Student: Which surface of YxjI, from Lentilactobacillus, does this nanobody cover?

Target: MARKIQINVSELERSHATKVINEFSNNQYLVVGRWGLVTDSYSIYSRSGELLCEIKQATLGTSPRFDIYYLDKLVGTSIINLSLHYSTIYIKGINWLIIGNEVKQNYSIIKKQKRIGTIHSFNTHGDVVRIISTDNINDESIMVAIAAILNHPVTTSQLNISKNPFNHFNPTIS

Starting nanobody: EVQLVESGGGLVQAGGSLRLSCVASGITISNNAMAWYRQPPGNERDWVATIAFKRTVYADSVKGRFTVSRDNAKNTLYLQMNSLEPEDTATYYCWDRWDDIWGQGTLVTVSS

Tutor: It covers strands bearing the target's Leu30, Val32 and Tyr45, edged by helical Glu11 and Ser15 and by loops carrying Arg34 and Arg47. Numbering is sequential along each chain, not an antibody scheme. All structures and outcomes here are predictions, with no measured affinities behind them. Each variant is compared with the reference, the best design so far.

Student: The binder's Ala33, in CDR1, touches target Leu30, and its Phe53, in CDR2, rests against target Tyr45, Ser48 and Gly49. What do Ala33Leu and Phe53Tyr do?

Tutor: Predicted binding is about unchanged, so neither is kept. Leu33 adds target Ala17 and Thr18, and Tyr53 hydrogen-bonds to the target's Gly49 backbone. Lost binder contacts with target Gly33 and Arg34 may offset these gains.

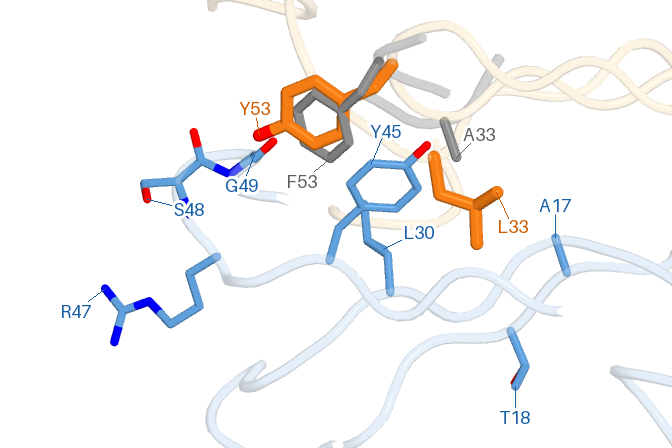
Ala33Leu and Phe53Tyr near target Thr18, Leu30 and Gly49, with old side chains gray, new ones orange and target residues blue. The close-ups each come from a single predicted structure, whose polar contacts are dashed; some don't hold up in repeat predictions, and the text doesn't count them.

Student: What about Val57Thr in CDR2, where valine lies against target Gly33 and Arg34?

Tutor: It is predicted to be harmful, and the binder's placement becomes uncertain. Threonine has a similar shape but trades a methyl for a hydroxyl, so this spot may prefer nonpolar contact.

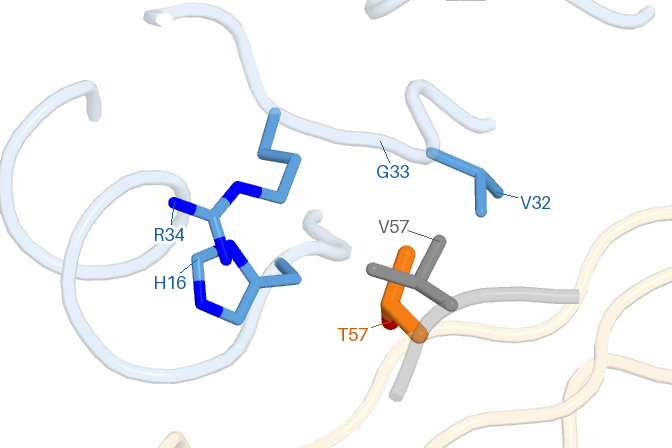
Val57Thr with target Gly33 and Arg34.

Student: Arg55, also in CDR2, lies on target Val32 and Tyr45 and hydrogen-bonds to the Ser41 backbone. Suppose Arg55Ile joins Phe53Ile, at the ring beside target Tyr45.

Tutor: That variant is predicted to bind more weakly, without a reliable pose. Isoleucine lacks arginine's reach and hydrogen bonding, but either replacement could be responsible.

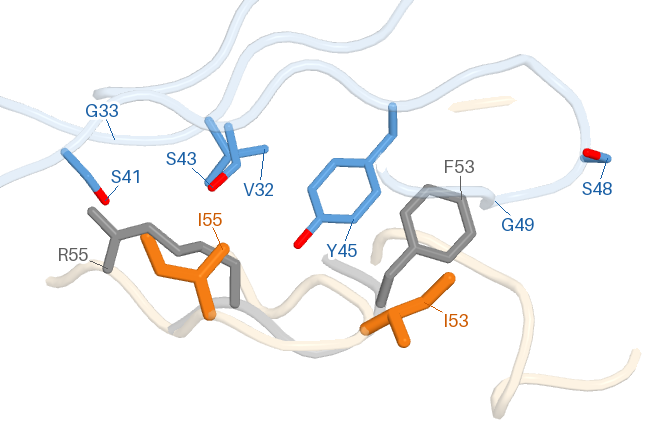
Phe53Ile and Arg55Ile near target Val32, Ser41 and Tyr45.

Student: And Thr50Trp? This CDR2 threonine hydrogen-bonds to the target's Ser15 backbone.

Tutor: Predicted binding is reduced, and no dependable pose emerges. The hydroxyl is gone, and the bulky indole probably has too little room.

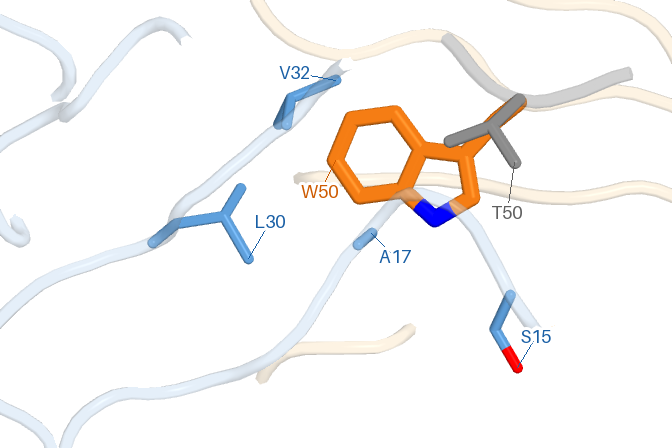
Thr50Trp with target Ser15, Ala17 and Leu30.

Student: In CDR3, Arg97 forms a salt bridge with target Glu11 but sits near the like-charged Lys19. What if Arg97Lys accompanies Arg55Val, at the contact with target Val32, Ser41 and Tyr45?

Tutor: The pair is predicted to be harmful, leaving the pose unresolved. Valine may be too short and nonpolar for position 55, though its effect cannot be separated from the lysine's.

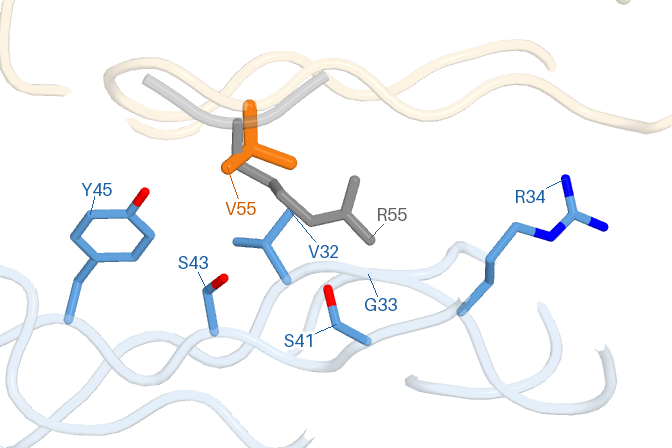
Arg55Val near target Val32, Ser41 and Tyr45.

Student: What does reversing the charge with Arg55Glu do to those same contacts?

Tutor: It is predicted to be harmless, with no clear gain, so arginine stays. Glutamate still lies on target Val32 and Tyr45, and hydrogen-bonds to Ser43 and Tyr45. A fairly long side chain with a polar tip seems to serve even without positive charge.

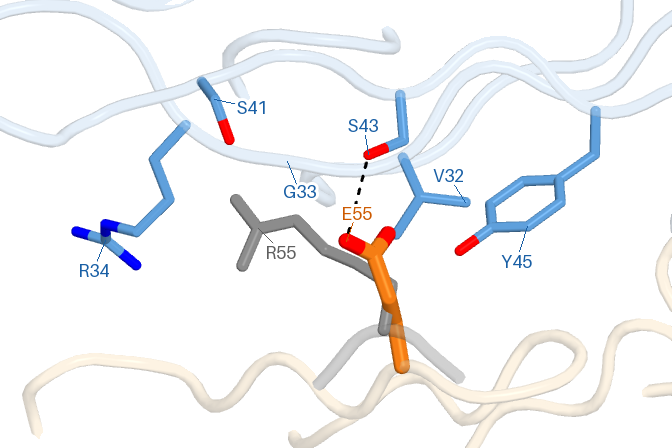
Arg55Glu with target Val32, Ser43 and Tyr45.

Student: Ala52 in CDR2 touches target Val32. How does Ala52Arg fare?

Tutor: It is predicted to bind far more weakly, with no trustworthy placement. A long, charged side chain probably cannot fit where a methyl meets this hydrophobic strand.

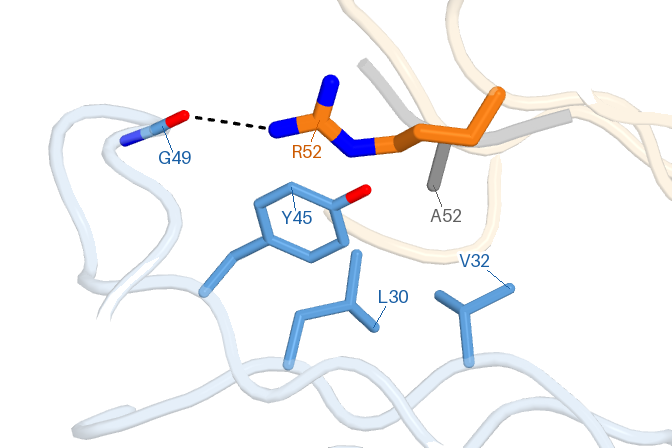
Ala52Arg near target Leu30, Val32 and Tyr45.

Student: Then Ala52Phe against target Val32, together with Arg97Lys beside target Glu11?

Tutor: Predicted binding is reduced, and the pose is uncertain. Crowding at position 52 would fit both replacements there, but Arg97Lys may contribute.

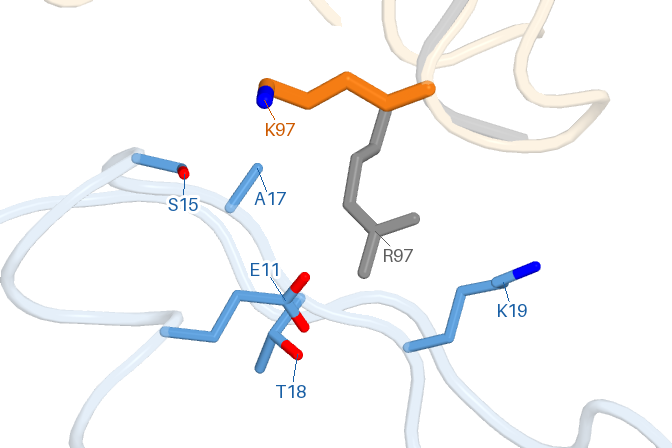
Arg97Lys, with the variant laid onto the earlier design's pose, near target Glu11 and Lys19.

Student: Lys54 in CDR2 only grazes target Tyr45, while Arg55 meets Val32, Ser41 and Tyr45. What about Lys54Thr with Arg55Lys?

Tutor: This variant is predicted to bind more tightly and becomes the reference. Thr54 hydrogen-bonds to target Tyr45. Lys55 lies along target Val32, Gly33, Ser43 and Tyr45, hydrogen-bonds to Ser41 and Ser43, and forms a salt bridge with the target's Glu54. Its carbon chain and amine seem well matched to this mixed surface, though either replacement could supply the gain.

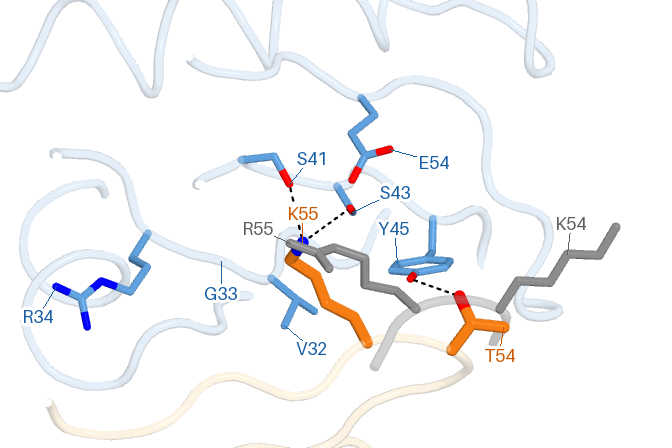
Lys54Thr and Arg55Lys with target Ser41, Ser43, Tyr45 and Glu54.

Student: Phe53 now touches target Leu30, Tyr45, Ser48 and Gly49, and the backbone of CDR2's Tyr58 hydrogen-bonds to target Arg34. What follows from Phe53Leu with Tyr58His?

Tutor: Together they are predicted to be harmful. Leu53 retains only target Tyr45, His58 has no stable contact, and binder Thr50 loses its bond to target Ser15. These losses may add up, but neither replacement is isolated.

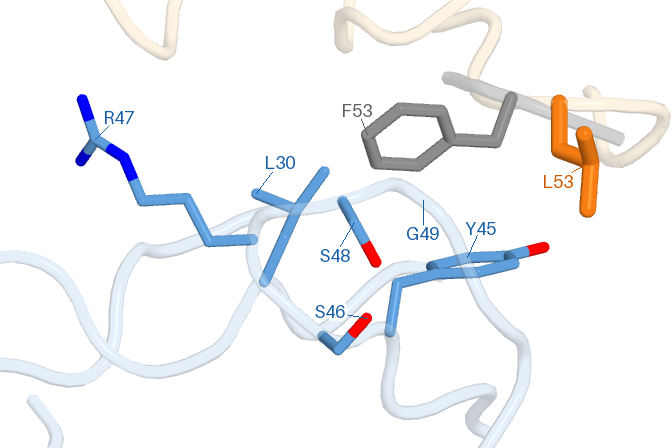
Phe53Leu near target Leu30, Tyr45 and Gly49.

Student: And Lys55Ser, where lysine reaches the two target serines and Glu54?

Tutor: Predicted binding is reduced. Ser55 still touches target Val32 and hydrogen-bonds to Tyr45, but seems too short to reach the polar group of residues beyond.

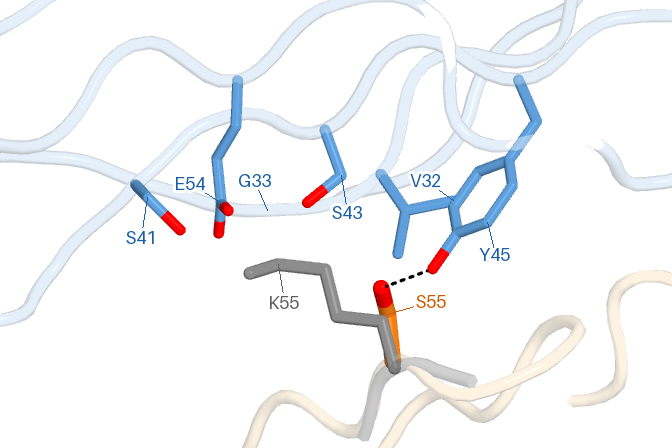
Lys55Ser with target Ser41, Ser43, Tyr45 and Glu54.

Student: Thr54 hydrogen-bonds to target Tyr45, and CDR3's Trp95 rests on target Ser15. What do Thr54Asp and Trp95Asp do?

Tutor: They are predicted to be harmless but no better, so the reference stands. Asp54 preserves the hydrogen bond. Asp95 makes no lasting contact, but the binder's framework Tyr37 and Trp47 pick up target Ser15, perhaps compensating.

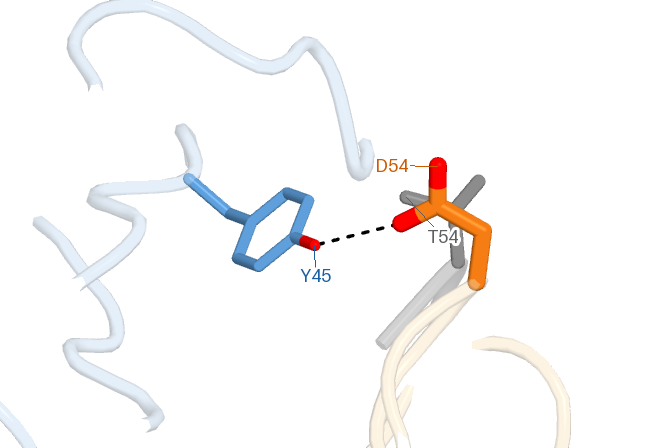
Thr54Asp beside target Tyr45.

Student: What about Arg97Tyr, at the salt bridge with target Glu11?

Tutor: Predicted binding is improved, making this the reference. Tyr97 lies against target Leu30. The Glu11 bridge disappears, as does the one from binder Lys55 to target Glu54. Hydrophobic contact, and perhaps less positive charge near target Lys19, apparently outweighs those losses.

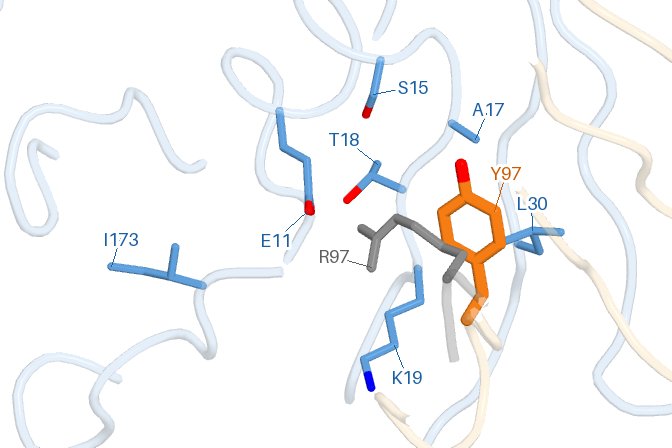
Arg97Tyr with target Glu11, Lys19 and Leu30.

Student: Now Phe53 touches target Tyr45 and Gly49, and Tyr97 touches Leu30. How do Phe53Pro and Tyr97Ile fare?

Tutor: The variant is predicted to bind more tightly and takes over as the reference. The pose shifts: Pro53 keeps both contacts, Ile97 meets target Thr18, and binder Tyr37 and Thr50 gain hydrogen bonds to target Ser15. Proline may stiffen CDR2 while isoleucine offers compact hydrophobic contact, but their shares are unknown.

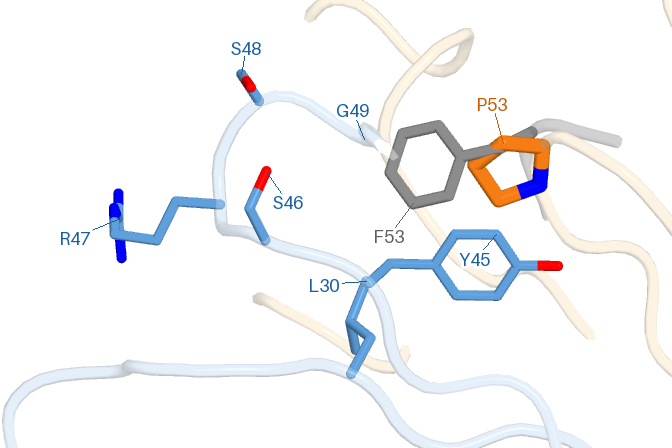
Phe53Pro near target Tyr45 and Gly49.

Student: Asn31 in CDR1 hydrogen-bonds to the target's Arg47 backbone and touches Ser48, while Val57 lies on target Arg34. What about Asn31His with Val57Thr?

Tutor: Predicted binding is reduced. His31 only brushes its target loop, Thr57 holds no consistent contact, and binder Tyr58 loses its backbone bond to target Arg34. Either site could be the cause.

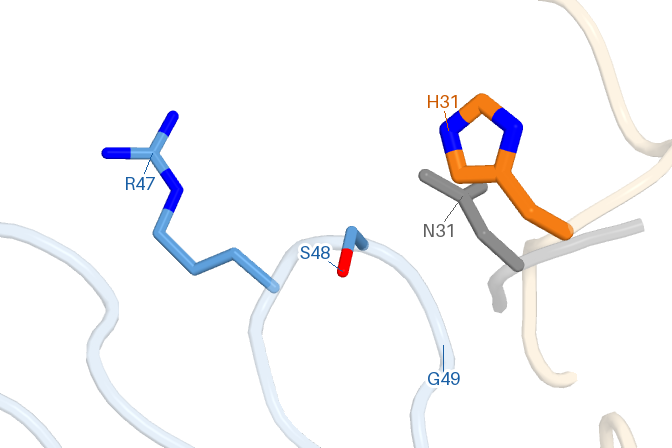
Asn31His with target Arg47, Ser48 and Gly49.

Student: And Val57Thr alone on this reference, at the contact with target Arg34?

Tutor: It is predicted to be harmful by itself. Thr57 just skims target His16, and the bond from binder Tyr58 goes again. Valine's nonpolar contact may help seat the neighboring backbone.

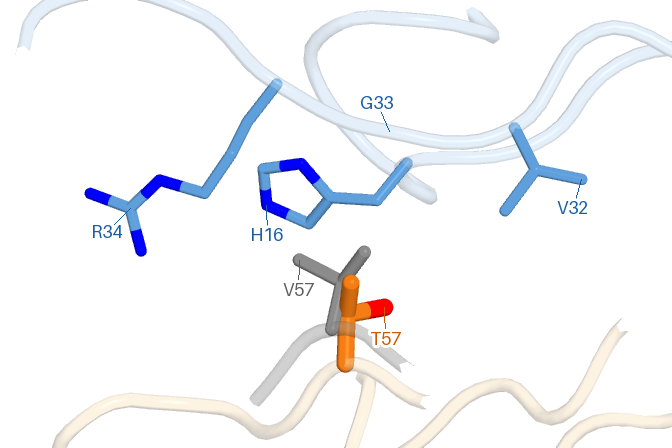
Val57Thr near target His16 and Arg34.

Student: And Asn31His alone, beside target Arg47 and Ser48?

Tutor: Predicted binding is essentially unchanged, and asparagine stays. His31 keeps the contact with target Ser48 but not the hydrogen bond, which appears dispensable. That points to Val57Thr as the main liability in the pair.

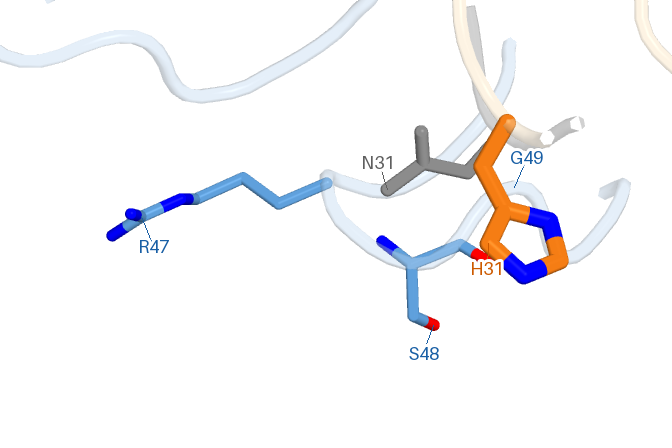
Asn31His beside target Arg47 and Ser48.

Student: Asn32 in CDR1 hardly reaches target Leu30. What does Asn32Leu do?

Tutor: It is predicted to bind more weakly. Leu32 finds no steady partner, and binder Thr50 and Tyr58 lose their bonds to target Ser15 and Arg34. Asparagine may support the loop's shape, since its own contact explains little.

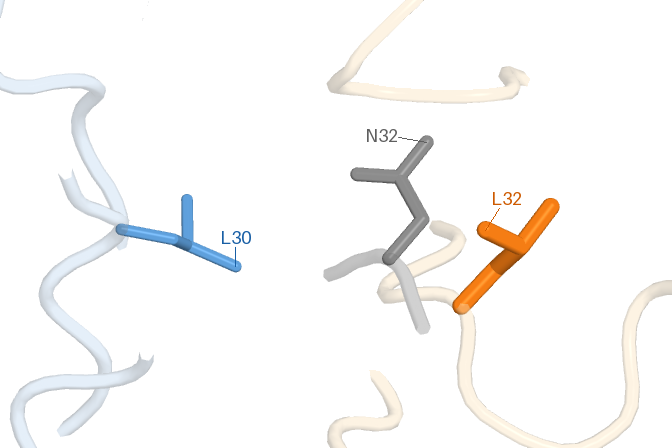
Asn32Leu near target Leu30.

Student: Which design is best overall?

Tutor: The one carrying Phe53Pro, Lys54Thr, Arg55Lys and Arg97Ile. It is predicted to bind far more tightly than the start, with a confidently modelled interface.

Final nanobody: EVQLVESGGGLVQAGGSLRLSCVASGITISNNAMAWYRQPPGNERDWVATIAPTKTVYADSVKGRFTVSRDNAKNTLYLQMNSLEPEDTATYYCWDIWDDIWGQGTLVTVSS

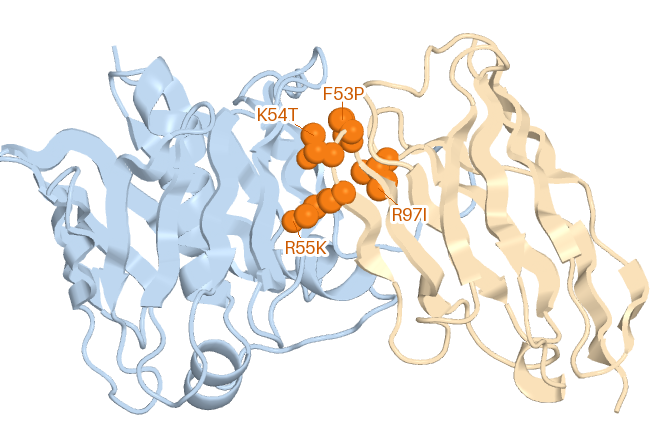
The whole final complex, with the target pale blue, the binder pale orange and side chains that differ from the start as orange spheres.

Student: So what does this target want from a binder?

Tutor: The predictions favor a close fit of CDR2 over target Val32 and Tyr45: small Ala52, Pro53 in the best combination, a short hydrogen-bonding residue at 54, and a long, polar-tipped one at 55. In the final model, Lys55 reaches target Ser41, Ser43 and Glu54. Nonpolar Val57 meets target Arg34, as do the binder's Tyr58 backbone and Asp60.

In CDR3, they favor an uncharged, largely hydrophobic residue at 97. Beside it, Trp98 spans target Lys19, Asn27, Tyr29, Leu30 and Arg47, though no variant tests its importance. Binder Tyr37, Trp47 and Thr50 hold target Ser15.

They disfavor bulk at binder positions 50 and 52, short side chains at 55, threonine at 57 and leucine at 32.